The binder covers a patch of strands and loops on a peptidase M10 metallopeptidase domain-containing protein from an Acidobacteriota bacterium. Aromatic and aliphatic side chains lie on the strands, and the surrounding loops carry both acidic and basic residues. All structures and binding effects described here are computed, and none has been measured.

Target sequence: MTLGAGRAEADGKAVIGQVRLYSPYATTVDRALKGARQRLARPGCQRVFSDFHDAAGRPLQEELERMGATGEEFLGELLFYDGSEGDRCLRGATLAYTFPGSRVVFVCAAEFARSARHDPFLTEAALIHESLHSLGLGENPPTSAAITARVMSRCRQ

Starting binder, a 71-residue minibinder: SDSPLQRKIYELAKKVNNGSKKMTDQDKEDVKNEVGDGEELKKLGDNLMKAEPKEEVAATLLEILDALKKQ

Predicted structure:
């Protein structure tokens, strides 16, 4: 680990995804990211990108095809920053959040780390959930819980 | 290590995301001018000018930061 602006940055392990949490939680997020990518290597889990649509009504899978990427590759190119001081993290049991269309995922580091200790699959599902937002999925509708439930249904196996 | 500009952008994004700073149009224009005119940075600067709400502003600043680090 290096100190200063890059402290807690995952050395060599962030080459695919840029984990930028400056804390011991960076390793926890990096581990969950690797797990999430392993799940997205499976065809069943990949189907989740066809279950949801962007604001124009296009399946998210079409955006992946347009950019020439798999969902796994796309997830590995997102930027993960500490969002712990943001309103969304302070309001409750949020693990992460993303503005639709953005490559930036804000991680609620303490809640994420807590959940990773007892339910690693949930943290992996949360990262896949956020990648759907990065591809243009809004919320309300669908609810955040409904999105997570579909991700977990597709990606458990 | 981060440059002074990179650190400034990161700290600004943190303040915007936690609500302790609300960027005015002038603040956004200042950032856009400071980060320069590369093709990606020009596009992100234009996105910053249009960004709402605060989470979008913060995320755009962090995309700008990533672009600066790639130079």
């Amino acid at each position: 680990m290096t100190l200063g602006a890059g402290r807690a940055e995952a050395d060599g392990k962030a080459v695919i995804g840029q984990v930028r949490l400056y804390s011991p939680y960076a390793t926890t997020v990096d581990r969950a990211l690797k797990g999430a990518r392993q799940r997205l290597a499976r065809p069943g889990c990949q189907r989740v990108f066809s279950d949801f649509h962007d604001a124009a009504g296009r399946p998210l899978q079409e955006e992946l095809e347009r950019m020439g990427a798999t969902g796994e590759e796309f997830l590995g190119e997102l930027l993960f920053y500490d969002g712990s001081e943001g309103d969304r993290c302070l309001r409750g049991a949020t693990l992460a959040y993303t503005f639709p269309g953005s490559r930036v995922v804000f991680v609620c580091a303490a809640e994420f780390a807590r959940s990773a200790r007892h339910d690693p699959f949930l943290t992996e599902a949360a990262l896949i959930h956020e990648s759907l937002h990065s591809l243009g999925l809004g919320e309300n509708p669908p609810t955040s819980a409904a999105i997570t439930a579909r991700v977990m249904s597709r990606c458990r196996q | 290590s981060d440059s002074p500009l990179q650190r400034k952008i990161y700290e600004l994004a943190k303040k915007v995301n936690n609500g302790s700073k609300k960027m005015t149009d002038q603040d956004k224009e200042d950032v856009k001018n400071e980060v320069g005119d590369g093709e990606e940075l020009k596009k992100l600067g234009d996105n910053l000018m249009k960004a709402e709400p605060k989470e979008e502003v913060a995320a755009t600043l962090l995309e700008i930061l990533d672009a600066l680090k790639k130079q």

The binder initially meets the target through helix 1, helix 4 and the loop leading into helix 4. Each round makes one or more replacements in the incumbent, the best design so far, and is judged against it.

Round 1 tests L62D, and the modelled interface deteriorates sharply. The binder's L62, on helix 4, rests against target Y81, V104 and F106, whereas the aspartate variant cannot be placed with confidence. Burying a carboxylate among these largely nonpolar side chains probably costs it water without supplying a partner charge.

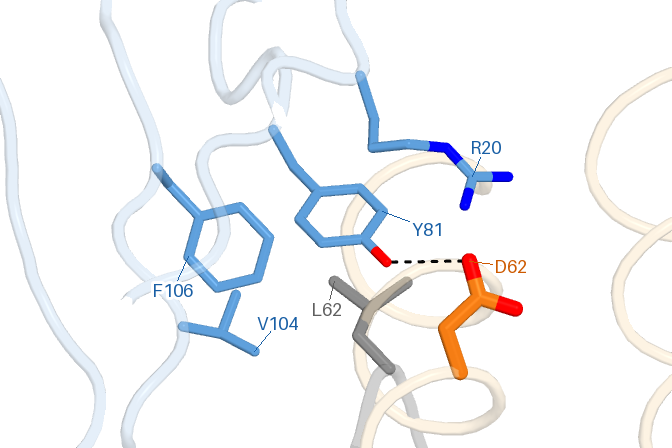
L62D near target Y81, V104 and F106, with the old side chain in gray, the new one in orange and target residues in blue. Here and below, any dashes link polar atoms that lie close in one sampled model; only those that persist from model to model count as bonds in the text.

With L62W in round 2, the modelled interface again deteriorates severely, and no reliable pose emerges. Tryptophan is hydrophobic, but its rigid double ring may be too large for the space leucine occupies.

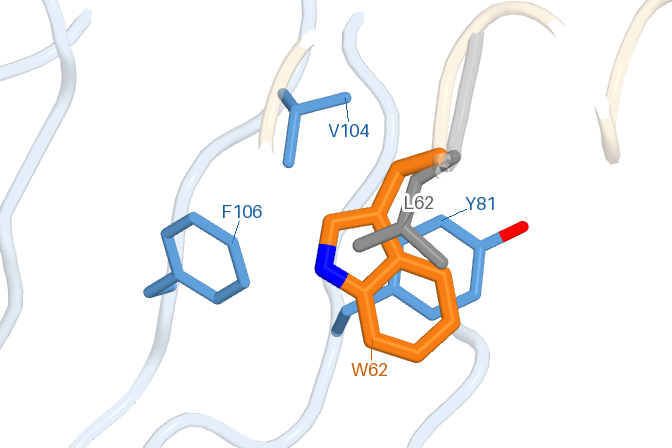
L62W beside target Y81, V104 and F106, with the variant laid onto the earlier design's pose.

Y10L, in round 3, leaves the modelled interface essentially unchanged. The helix 1 tyrosine lies against target Y22 and Y81, while leucine only grazes Y22. These aromatic contacts appear dispensable, and the starting design remains the incumbent.

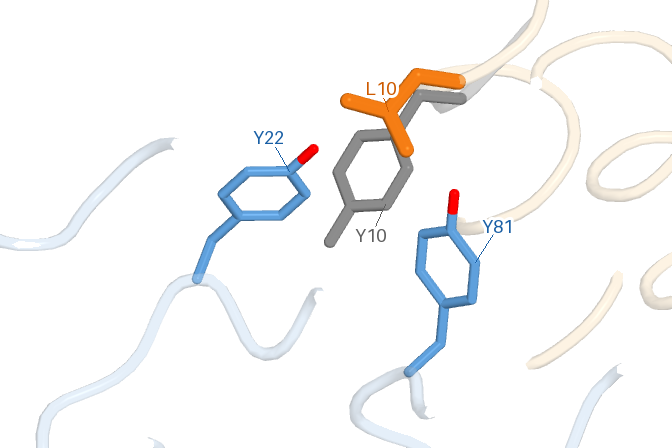
L10 in place of the binder's tyrosine (Y10L), with target Y22 and Y81.

Round 4 combines E56D and E63D, and the modelled interface deteriorates greatly. On helix 4, E56 contacts target F99 and E63 hydrogen-bonds to the backbone of target R103; the variant has no dependable pose. Both replacements keep the charge but shorten the reach, and their effects cannot be separated.

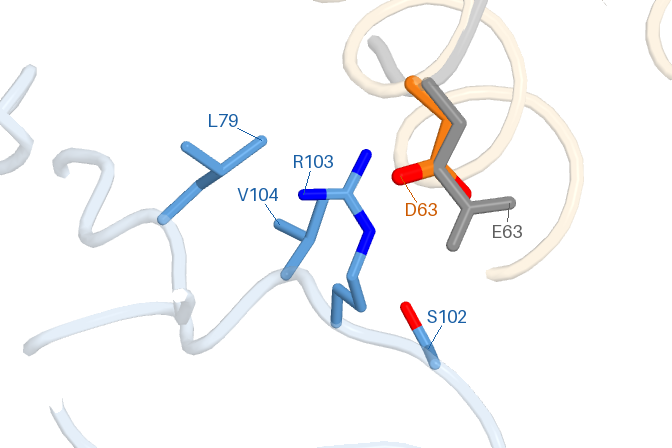
E63D with target L79, S102, R103 and V104.

The replacement in round 5 is L62M, under which the modelled interface deteriorates. Methionine keeps leucine's partners and adds a backbone hydrogen bond to target Y81, while binder A59 reaches target F106. However, binder Y10 loses Y81, and binder E63 loses its bond to target R103. A flexible, unbranched chain may seat the helix less well than leucine does.

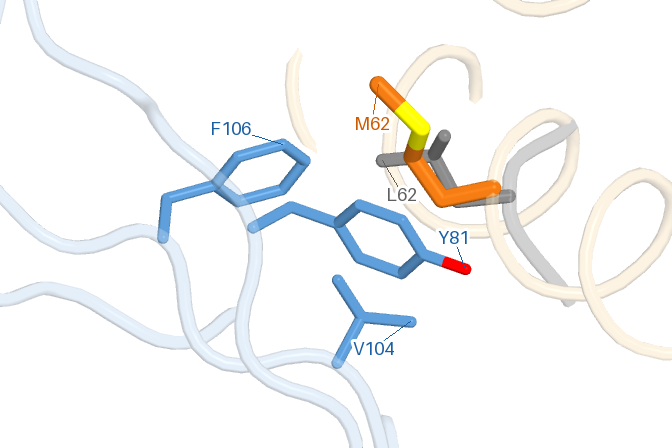
L62M among target Y81, V104 and F106.

Round 6 introduces N17H, and the modelled interface improves. The helix 1 asparagine hydrogen-bonds to target Y97 and touches target F106. Histidine keeps both interactions and adds packing against target G83 and Y97, and binder A59 gains contact with F106. The ring plausibly offers more surface while retaining a polar partner for the tyrosine. Although binder E55 now sits near the like-charged target D87, this design becomes the incumbent.

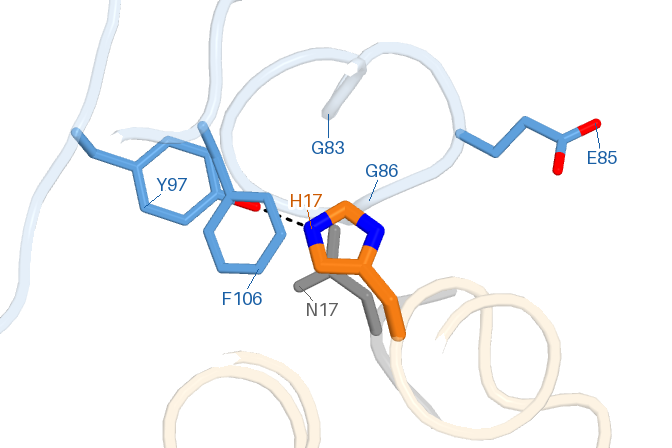
N17H with target G83, E85, G86, Y97 and F106.

E11Q and V16T enter together in round 7, and the modelled interface improves further. Neither helix 1 position had a steady target contact; afterwards Q11 just brushes target D11, and T16 still has none. The pose shifts, with binder Y10 trading target Y81 for a hydrogen bond to target K13, and binder E63 meeting target S102. Removing a negative charge near D11 could help, but neither replacement is tested alone. Both are carried forward.

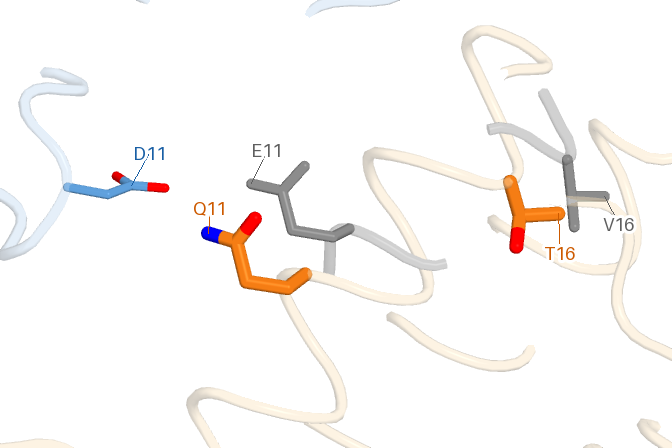
E11Q and V16T, shown with target D11.

In round 8, E63R makes the modelled interface deteriorate markedly. The binder's glutamate touches target S102 and bonds to the R103 backbone, whereas arginine lies against R103 and V104. In the shifted pose, binder D66 gains a salt bridge to target R20, but binder Y10, P53 and E55 lose contacts with target K13, F99 and Y97, respectively. A long cationic chain beside R103 may bring both crowding and repulsion.

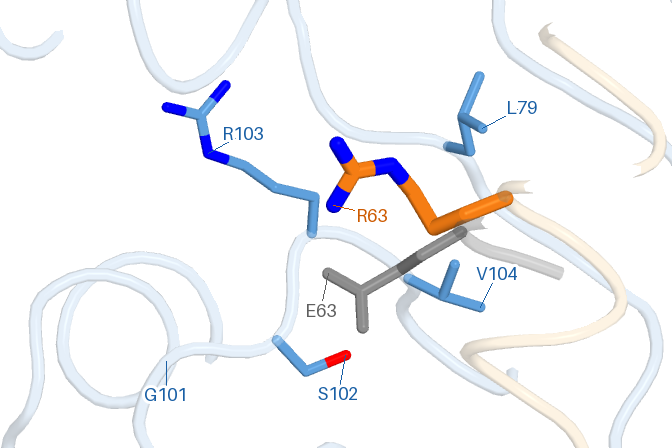
E63R alongside target S102, R103 and V104.

Round 9 tries N18F, and the modelled interface deteriorates. The helix 1 asparagine hydrogen-bonds to target E85, while phenylalanine can only lean on E85 and G86. The pose moves, separating binder Y10 from target K13 and binder E63 from target S102. This acidic loop seems to prefer a hydrogen-bond donor to a nonpolar ring.

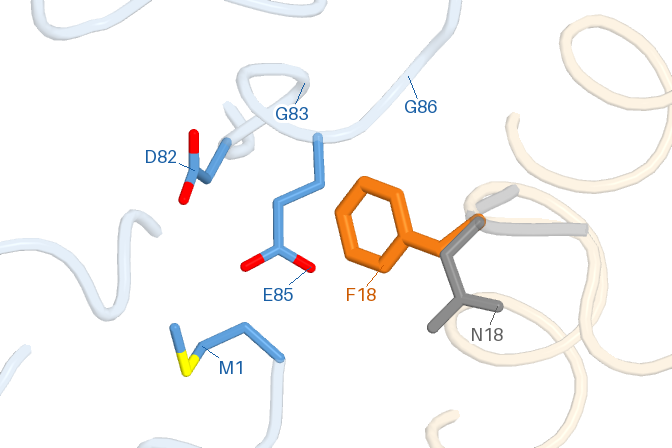
N18F near target G83, E85 and G86.

After E63S in round 10, the modelled interface holds about level, and the incumbent stays. Serine gives up glutamate's contacts with target S102 and R103 and only skims V104. As the pose shifts, binder Y10 loses its bond to target K13, and binder D66 its salt bridge to R103, while binder K70 moves away from that same positive residue. The backbone hydrogen bond at position 63 therefore looks nonessential.

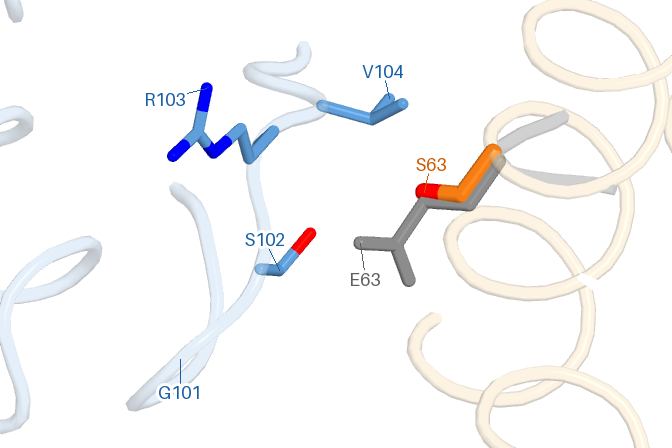
E63S with target G101, S102, R103 and V104.

Round 11 pairs L62R with D66N, and the modelled interface deteriorates steeply. No trustworthy pose is found. Arginine puts a charge into leucine's hydrophobic site, and asparagine removes the charge with which binder D66, lying against target L79, pairs with target R103. The earlier results at position 62 suggest that L62R could suffice, but its share is not isolated.

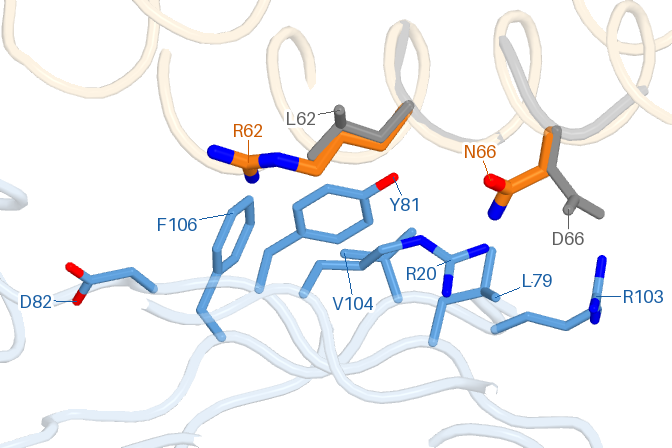
L62R and D66N with target L79, Y81, R103, V104 and F106, the variant laid onto the earlier design's pose.

E63M follows in round 12, with a large deterioration of the modelled interface. Like arginine, methionine exchanges glutamate's contacts for packing against target R103 and V104. The pose shifts, binder D66 pairs with target R20, and binder Y10 loses target K13. Since methionine is neutral and serine is tolerated, the shared problem may be a long side chain pressing on R103 and V104 without glutamate's polar fit.

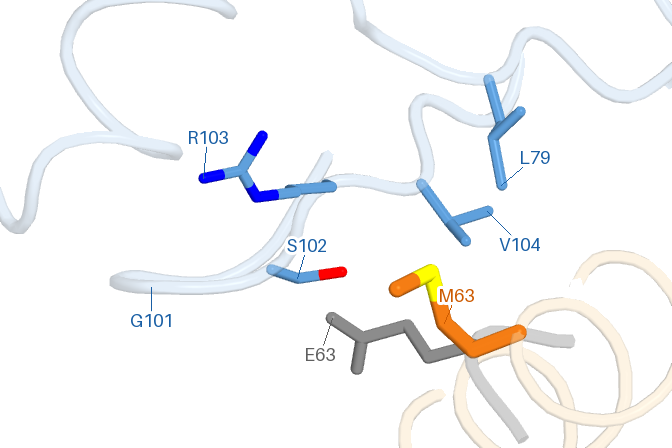
E63M next to target S102, R103 and V104.

In round 13 the replacement is L62N, and the modelled interface deteriorates heavily, leaving the binder's placement uncertain. Asparagine is neutral and close to leucine in size, so polarity alone seems enough to disrupt the contact with target Y81, V104 and F106.

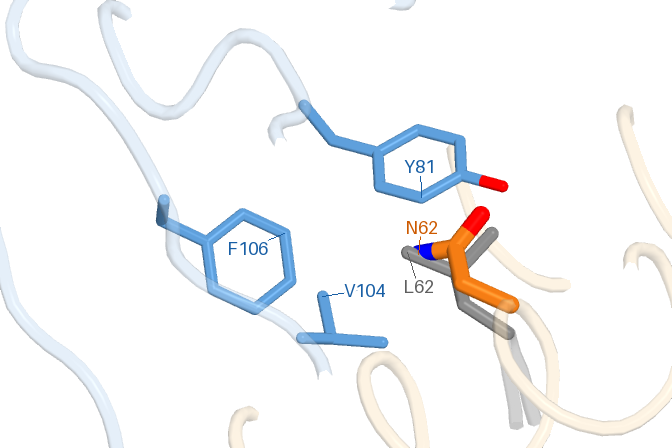
L62N facing target Y81, V104 and F106.

Round 14 makes E55D, and the modelled interface deteriorates substantially. Despite the nearby target D87, this helix 4 glutamate lies against target Y97 and F99. Aspartate makes only marginal contact with target F99 and F106, and the binder adopts a different pose. The extra methylene of glutamate may be needed to reach across the aromatic rings.

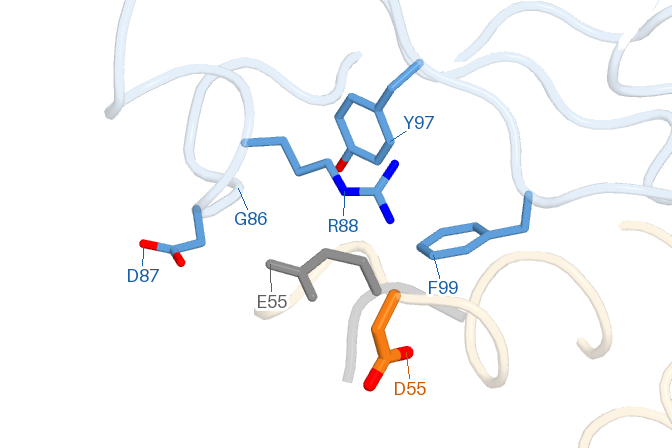
E55D with target D87, Y97 and F99.

With P53D in round 15, the modelled interface deteriorates. Proline, in the loop before helix 4, sits against target F99, which aspartate scarcely reaches, and binder Y10 also loses its bond to target K13. Proline's nonpolar ring probably suits the phenylalanine better and may also steady the loop.

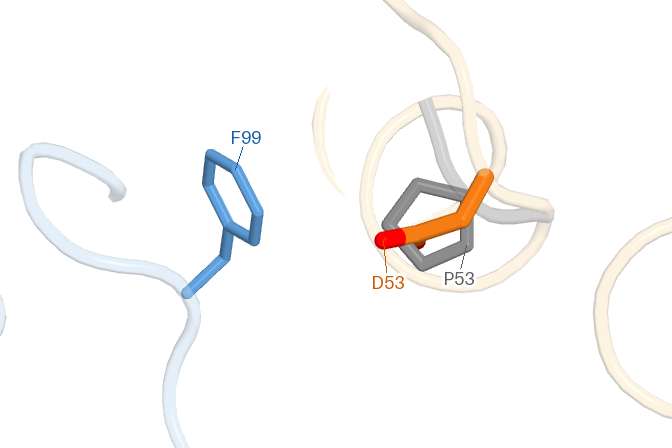
P53D beside target F99, with the old binder laid onto the new pose.

Round 16 brings N47K, and the modelled interface improves. The helix 3 asparagine has no steady target contact, but lysine hydrogen-bonds to the backbone of target G101. Its length and terminal amine plausibly let it reach a carbonyl that asparagine cannot. Binder D2 also comes near the like-charged target D11. The variant becomes the incumbent.

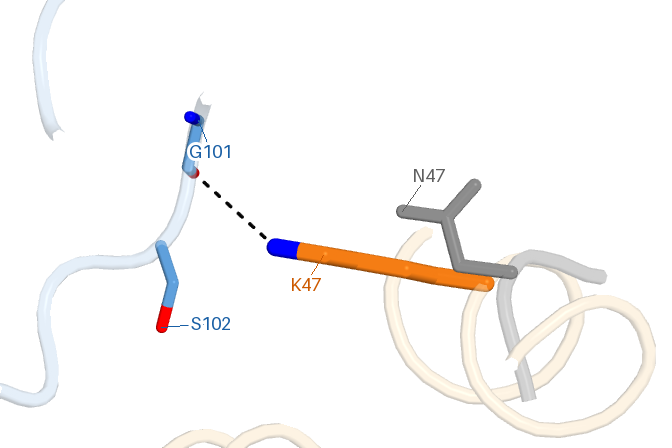
N47K with target G101 and S102.

When E55K and K69R are combined in round 17, the modelled interface deteriorates sharply. Lysine keeps the contacts with target Y97 and F99 and removes the like-charge pairing with target D87. On helix 4, R69 stays near target R20, as K69 did, and adds a hydrogen bond to target Y81, while binder Y10 moves from target D11 to Y81. These contacts do not explain the loss, which cannot be assigned to either replacement.

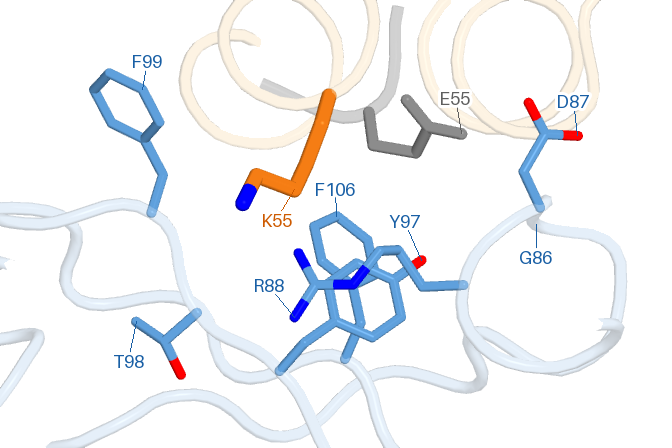
E55K near target D87, Y97 and F99.

Round 18 joins D2W with K47R, and the modelled interface shows no real change. Tryptophan, near the binder's N terminus, removes the like charge beside target D11 but hardly contacts target A10. Arginine loses lysine's bond to target G101 and only brushes G101 and S102, while binder E63 gains a hydrogen bond to S102. Gains and losses may cancel, and neither replacement is kept.

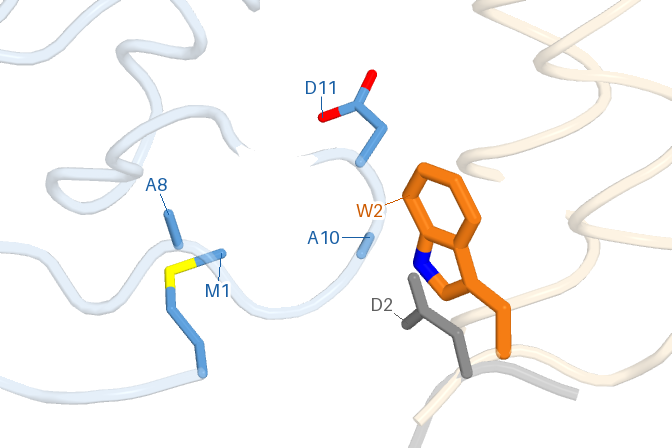
D2W with target M1, A8, A10 and D11.

Y10W, in round 19, leaves the modelled interface much as it was. Tyrosine touches target D11, whereas tryptophan spreads over target E9, A10, D11, G12 and Y81 and hydrogen-bonds to the backbones of E9 and A10. The added contacts bring no predicted benefit, so the incumbent stands.

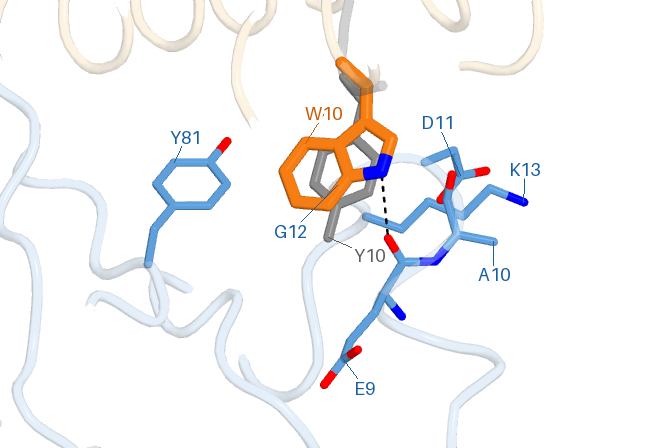
Y10W with target E9, A10, D11, G12 and Y81.

The best design overall is the one from round 16. It carries E11Q, V16T, N17H and N47K, and its modelled interface is confidently predicted and greatly improved over the start.

Final binder: SDSPLQRKIYQLAKKTHNGSKKMTDQDKEDVKNEVGDGEELKKLGDKLMKAEPKEEVAATLLEILDALKKQ

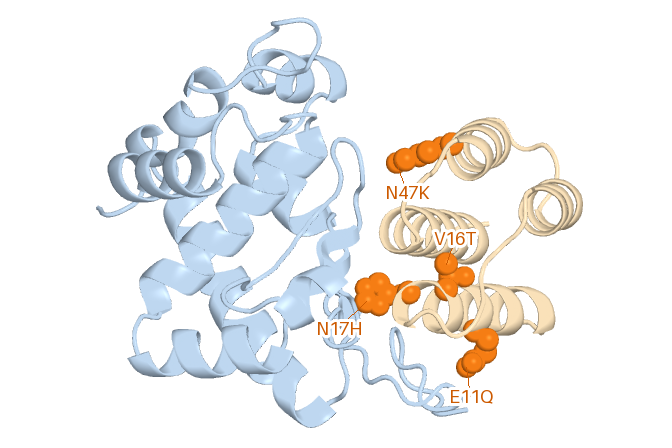
The whole final complex, with the target in pale blue, the binder in pale orange and side chains that differ from the start as orange spheres.

The predictions favor a binder anchored by leucine at position 62 against target Y81, V104 and F106. Polar, charged or much larger residues there are strongly disfavored, and even methionine falls short. Beside target Y97 and F99, they favor keeping the binder's P53 and E55 and avoiding aspartate at either position. Binder E56 and D66 are retained, but were changed only in pairs, so their individual importance is unresolved.

At the polar margins, the predictions favor histidine at binder position 17 for target Y97 and F106, asparagine over phenylalanine at 18 for target E85, and lysine at 47, within reach of the target's G101 backbone. Q11 and T16 are supported only as a pair. Position 63 accepts glutamate or serine, but arginine and methionine are to be avoided. Position 10 tolerates leucine, tyrosine and tryptophan alike, so extra contacts there do not by themselves raise predicted binding.